# Changing a nanobody against ribonuclease P protein

The target is the ribonuclease P protein component from Candidatus Coproplasma.

Target sequence: MRYTRLKKNTDFQKLFKRGKRVFSPHITLLYAPSRTQIMGIALSKKHGKAVRRNRIKRVIRAAYDNTVVNLGCCYSVVVMPKADVEITYGMMERELLSCFKRMNAASQKSPD

Starting nanobody, numbered sequentially along the chain: EVQLVESGGGLVQAGGSLRLSCVASGIDVDDEILAWYRQPPGNERDWVATIWRGIIAYADSVKGRFTVSRDNAKNTLYLQMNSLEPEDTATYYCWDFGDRIWGQGTLVTVSS

Predicted structure:
Amino acid sequence: MRYTRLKKNTDFQKLFKRGKRVFSPHITLLYAPSRTQIMGIALSKKHGKAVRRNRIKRVIRAAYDNTVVNLGCCYSVVVMPKADVEITYGMMERELLSCFKRMNAASQKSPD
Amino acid sequence: EVQLVESGGGLVQAGGSLRLSCVASGIDVDDEILAWYRQPPGNERDWVATIWRGIIAYADSVKGRFTVSRDNAKNTLYLQMNSLEPEDTATYYCWDFGDRIWGQGTLVTVSS
């Protein structure tokens, strides 16, 4: 895998303290700079029962693993998919790449 | 379908306390990534705090003075604000990251 799963409370806190948001039609990403590539997936009961939620996670993890090489910097990311839509691999791949392009562009501008 | 309704704002003197409520419908407050934001007059919305299950993160400017809690039976998120300062004057908003839904806001005015 080209990333590790988000587990530490301190990484979560940094995301919300310093993180930025990027949106696509079916996902929201919250992201912050990191030493390594880290990704977590936020789901709730509205995404369905356990079997359906596990399918969504597998699809997002596969798409993230295939696309993360396109990030110019290491980020810690939380992926928040919309409920009540069918999440597919092709959809996630396209939308992750679109989000990554915007994240890369924001990083190159260097605020200040 | 998803709605967030803030209440509890008002006029309070510096050093005082106030508790804001965010009543949710269409989601469970114990499942979602929920946040408090505030918008000072003439400024952009600033992050205040985020809660996700057992994890809470606070902005440095409110840490130690503000406390997030929830009541799952009432499906309500709270923001307890203590030691209020004039700089805390803002419209306070509840935010659902997953559904990208804002509440209407509640105004807090802190006088010196």

All structures and binding effects here came from computation, not from measurement.

## Trial 1: W52V

The change W52V, in the binder's CDR2, made predicted binding much weaker. The tryptophan had packed against target F12 and A42, and with valine the complex could not be modelled reliably. Valine is hydrophobic too, but probably too short to cover the same surface. The starting design remained the current lead.

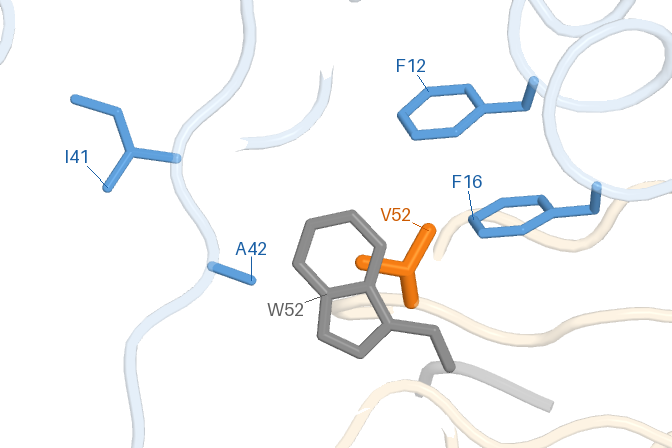
W52V beside target F12, F16 and A42, with the old side chain in gray, the new one in orange and target residues in blue. In every panel, a dashed line is a polar contact in that particular model; the text counts only contacts that most of the models share.

## Trial 2: R100H

With R100H in CDR3, the nanobody was predicted to bind far worse. The arginine had rested on target F23 and hydrogen-bonded to T28 and to the backbone of S24 and I27. Histidine is shorter and stiffer, but its placement was too uncertain to show which contacts survived. The change was dropped.

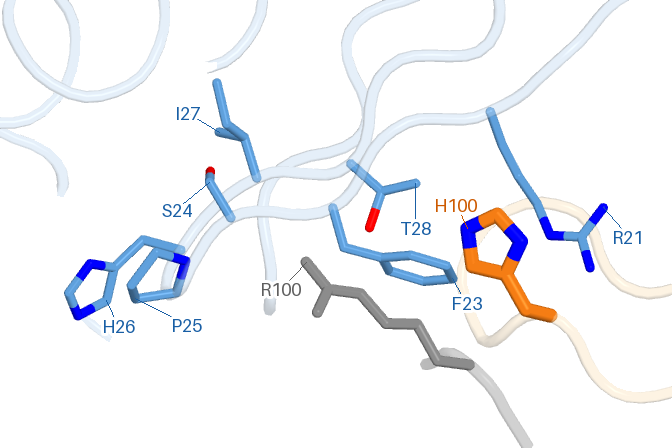
R100H with target F23, S24, I27 and T28.

## Trial 3: T50L and F97I

Pairing T50L in CDR2 with F97I in CDR3 had a strongly negative predicted effect. Both original residues had touched target F16, and binder F97 also lay against target R21 and M80. The pair added bulk at one position and removed a flat ring at the other, which may have spoiled the fit. No dependable binding mode emerged, and neither change could be blamed alone.

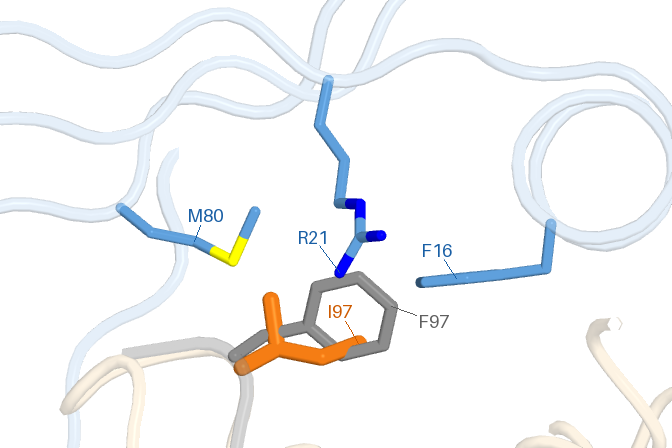
F97I, laid onto the earlier design's pose, with target F16, R21 and M80.

## Trial 4: D99F and R100T

The CDR3 changes D99F and R100T were together predicted to be highly deleterious. Binder D99 had formed a salt bridge with target K46, which phenylalanine cannot make, and threonine lacks the reach that took arginine to the target's backbone. Either difference could have mattered, but the modelled complex was too uncertain to tell. Both changes were discarded.

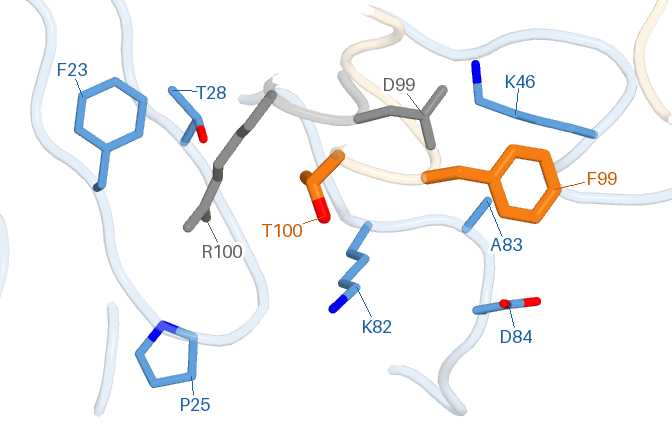
D99F and R100T near target F23, T28, K46 and K82.

## Trial 5: R100E

Predicted binding was stronger with R100E in CDR3, and this variant became the current lead. Glutamate kept the packing on target F23 but gave up arginine's hydrogen bonds to S24, I27 and T28. Binder I33 and F97 also lost contact with target M80.

These losses do not explain a gain. One possibility is that a negative charge suited a target rich in lysine and arginine, with K82 close by.

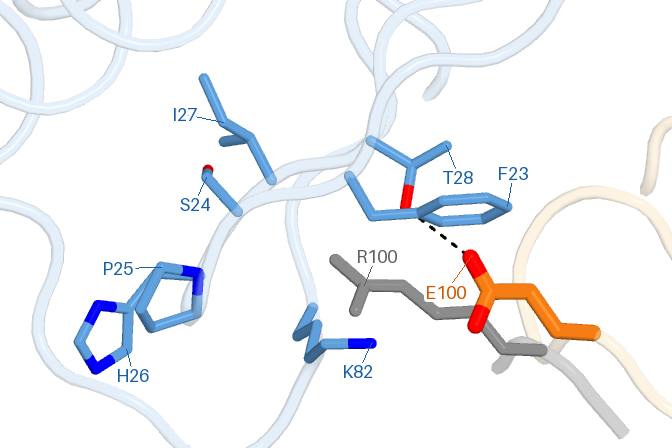
R100E among target F23, S24, I27, T28 and K82.

## Trial 6: D28W

D28W, in CDR1, was predicted to be neutral. In the current lead, binder D28 formed a salt bridge with target K45, and tryptophan packed against that lysine instead. Lysine offers a hydrocarbon stem as well as a charged tip, so one kind of contact may have stood in for the other. The change was not kept.

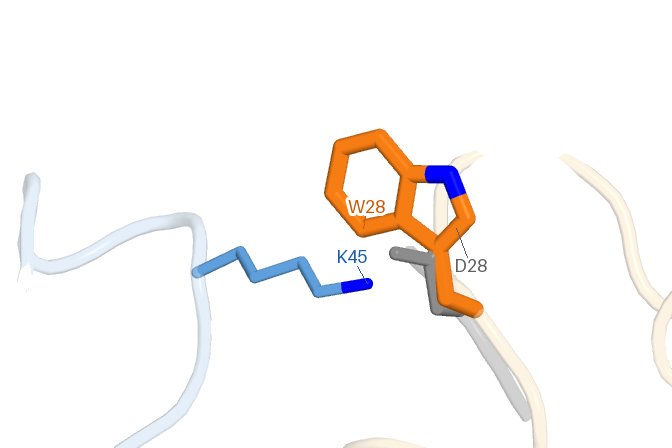
D28W next to target K45.

## Trial 7: D28N

The nanobody carrying D28N was predicted to bind much worse than the current lead. Asparagine resembles aspartate in shape but cannot form the salt bridge with target K45, and the variant had no well-defined position on the target. Since uncharged tryptophan had been tolerated, charge loss alone did not account for the result. Aspartate stayed.

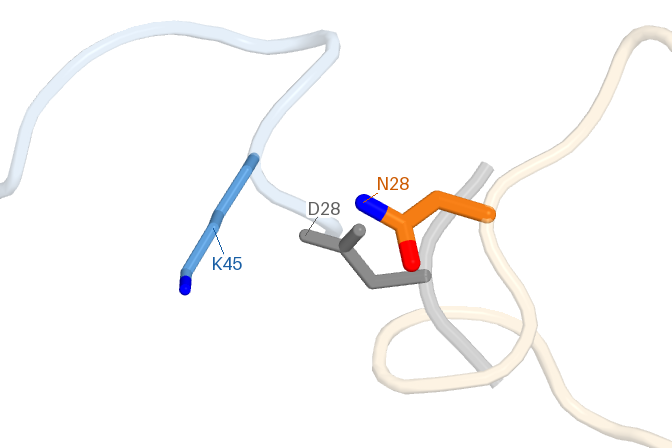
D28N alongside target K45.

## Trial 8: D31A

Also in CDR1, D31A sharply weakened predicted binding and was set aside. The aspartate had packed against target S44 and K45, while the alanine variant gave no trustworthy model of the complex. Trimming the side chain to a methyl group removed both contact surface and a negative charge near the target's K45 and K46, and either may have contributed.

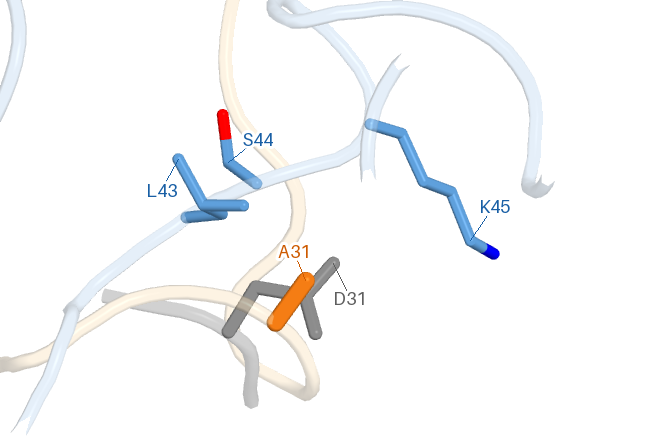
D31A by target L43, S44 and K45.

## Trial 9: E100Y

The predicted effect of E100Y in CDR3 was strongly negative. Glutamate had packed on target F23, a ring that might seem a natural partner for tyrosine, but the variant could not be placed with confidence. Taken with the histidine result, this suggested that the site suits a flexible, charged side chain better than a rigid ring. Glutamate was retained.

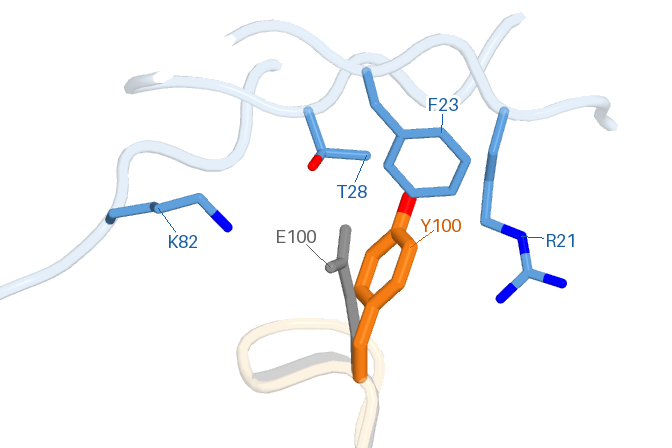
E100Y, overlaid on the earlier design's pose, near target R21, F23, T28 and K82.

## Trial 10: D99F and E100I

Combining D99F with E100I left predicted binding far weaker, so neither was adopted. Binder D99 had paired with target K46, and binder E100 had touched target F23. Two hydrophobic residues took away two negative charges facing a basic surface, a plausible cause, although the new arrangement was too uncertain to confirm it. Once again, D99F was not tested alone.

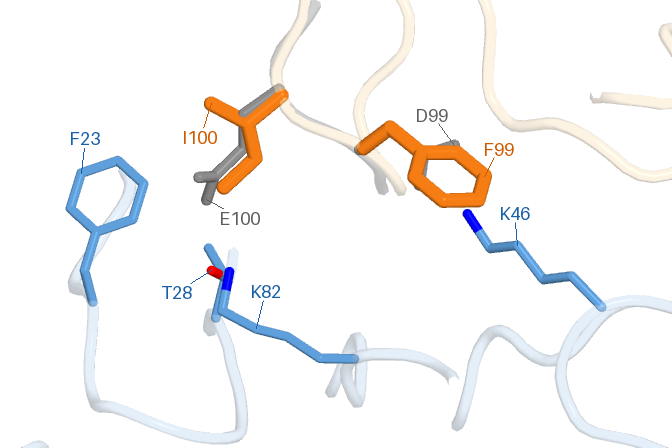
D99F and E100I, superimposed on the earlier design's pose, with target F23, T28, K46 and K82.

## Trial 11: W52I and G98Q

W52I in CDR2 together with G98Q in CDR3 was predicted to be very deleterious. In the current lead, binder W52 covered target F12, I41, A42 and V78, whereas binder G98 only grazed target K46 and M80. No reliable complex was found for the variant. Losing the large ring would fit the earlier valine result, but glutamine may have contributed too. The pair was rejected.

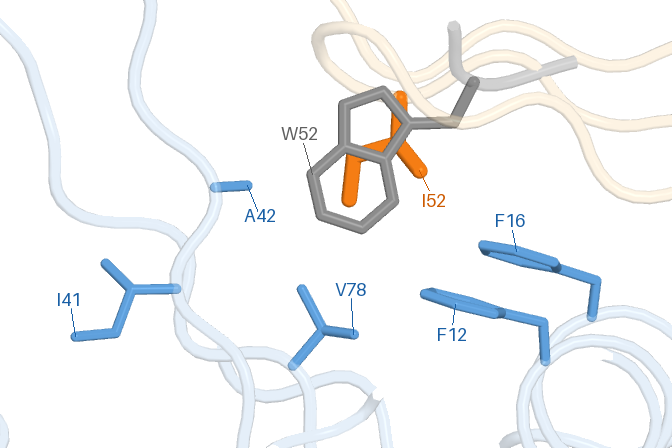
W52I facing target F12, F16, I41, A42 and V78.

## Trial 12: G98R

With the single CDR3 change G98R, predicted binding was much stronger, and the variant took over as the current lead. Where glycine had hardly touched the target, arginine packed against L43, H47, M80 and P81 and hydrogen-bonded to the backbone of A42 and P81. Its own backbone bonded to target T28 and K82.

Arginine probably suited this basic target because its long stem filled unused space while its tip found backbone carbonyls, which accept hydrogen bonds without needing an acidic side chain.

The rest of the interface shifted too. Binder I33 traded target A42 for M80, and binder I55 gained target Q13 and F16. Binder E32 and D99 both lost their salt bridges with target K46, so the predicted gain did not require them.

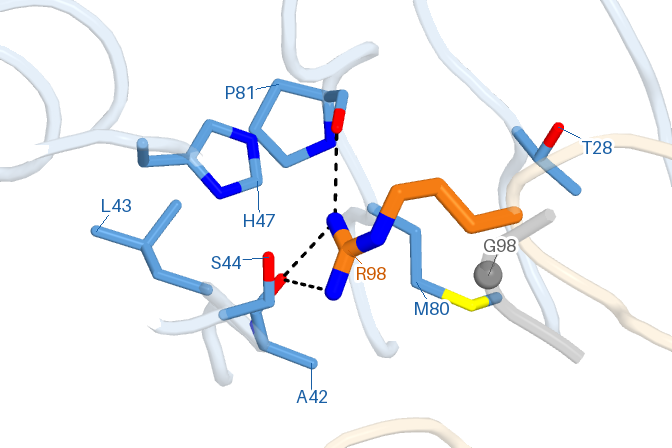
G98R among target T28, A42, L43, H47, M80 and P81.

## Trial 13: W52Y and E100R

The design with W52Y in CDR2 and E100R in CDR3 was predicted to bind better, and both changes entered the current lead. Tyrosine kept tryptophan's packing on target F12 and F16 but no longer reached A42.

Binder E100 had by now acquired a hydrogen bond to target T28 and a salt bridge with K82. Returning to arginine preserved contact with F23 and T28 and restored the bonds to the backbone of target S24 and I27, at the price of a positive charge near K82. Binder F97 gained a backbone hydrogen bond to target T28, while binder R98 lost its own to target K82.

Neither change could take the credit alone. Arginine may have fitted better with R98 in place, or tyrosine may have supplied the gain.

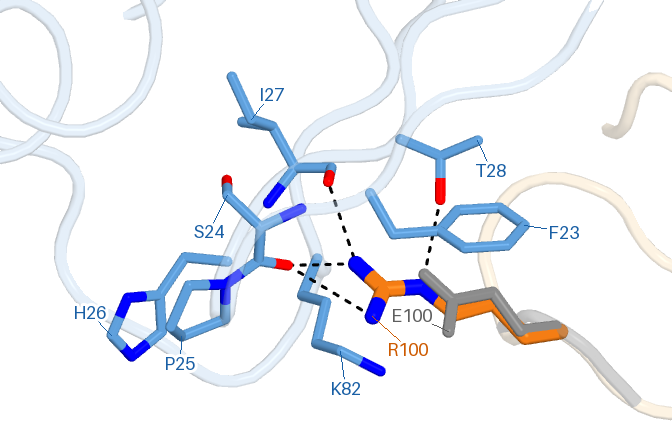
E100R with target F23, S24, I27, T28 and K82.

## Trial 14: G26N

G26N in CDR1 left predicted binding essentially unchanged. Glycine and asparagine both hydrogen-bonded to target K46 through their backbone. Such a bond needs no particular side chain, which probably explains the tolerance. The current lead kept its glycine.

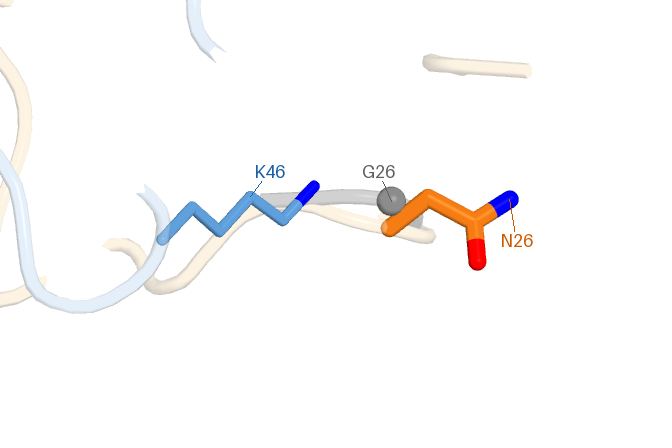
G26N beside target K46.

## Trial 15: D28G

The predicted effect of D28G in CDR1 was neutral. By this stage binder D28 only brushed target K45, and glycine made no lasting contact. Binder D31 picked up a salt bridge with that lysine and binder E32 a hydrogen bond to target S44, perhaps offsetting any small loss. The change was not carried forward.

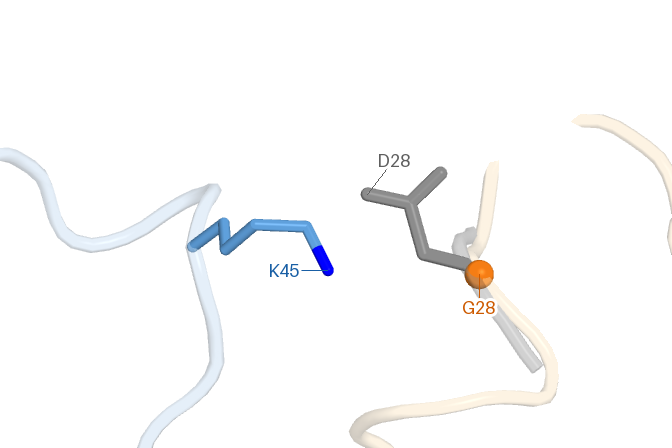
D28G near target K45.

## Trial 16: Y58P and D99N

With Y58P in CDR2 and D99N in CDR3, the nanobody was predicted to bind about as well as the current lead. Tyrosine and proline alike only skimmed target K17, and binder D99's faint contact with target K82 disappeared with asparagine. Binder D31 gained a salt bridge with target K45, while binder G26 lost its bond to target K46. Both changed positions seemed peripheral in this design, and neither change was kept.

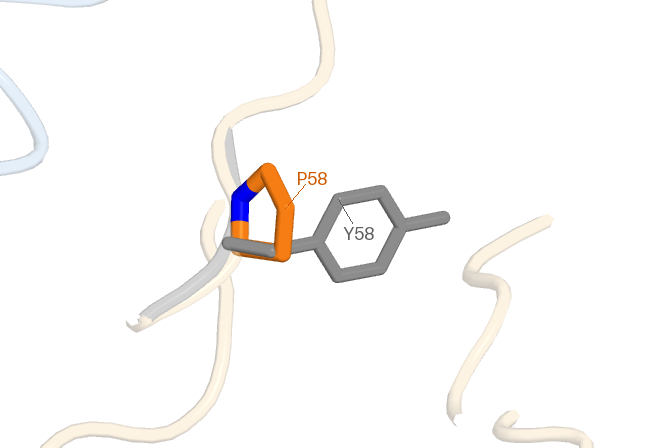
Y58P, with no target residue close enough to be drawn.

## The final design

The best design came from trial 13. It differed from the start by W52Y and G98R, since position 100 had returned to arginine. It was predicted to bind far better than the starting nanobody, and its interface was modelled with confidence.

Final sequence: EVQLVESGGGLVQAGGSLRLSCVASGIDVDDEILAWYRQPPGNERDWVATIYRGIIAYADSVKGRFTVSRDNAKNTLYLQMNSLEPEDTATYYCWDFRDRIWGQGTLVTVSS

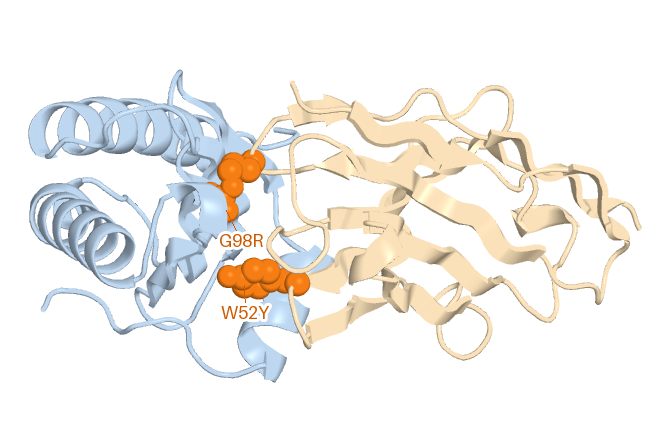
The whole final complex, with the target in pale blue, the binder in pale orange and the W52Y and G98R side chains as orange spheres.

## What this target wants from a binder

The predictions favored arginine at binder position 98 most clearly, with its stem against target L43, H47, M80 and P81 and its tip bonded to the target's backbone. At binder position 100, they favored a long, charged side chain lying on target F23. Glutamate did better in the starting design, while arginine served alongside R98 and Y52.

Around target F12 and F16, the models favored an aromatic ring at binder position 52, supported by binder I33, W47, T50, I55 and A57. Binder W95 and F97 extended the packing over target R21, F23, L30 and M80. Acidic residues suited the flanking lysines, with binder D30 and D31 at target K45 and binder D60 at target K17.

The predictions argued against shrinking binder positions 31 or 52, putting histidine or tyrosine at 100, and making the paired replacements tried at 50 and 97 or the D99F combinations. Binder positions 26, 28, 58 and 99 tolerated some changes without predicted gain, although D28N showed that even a conservative swap could be costly in the models.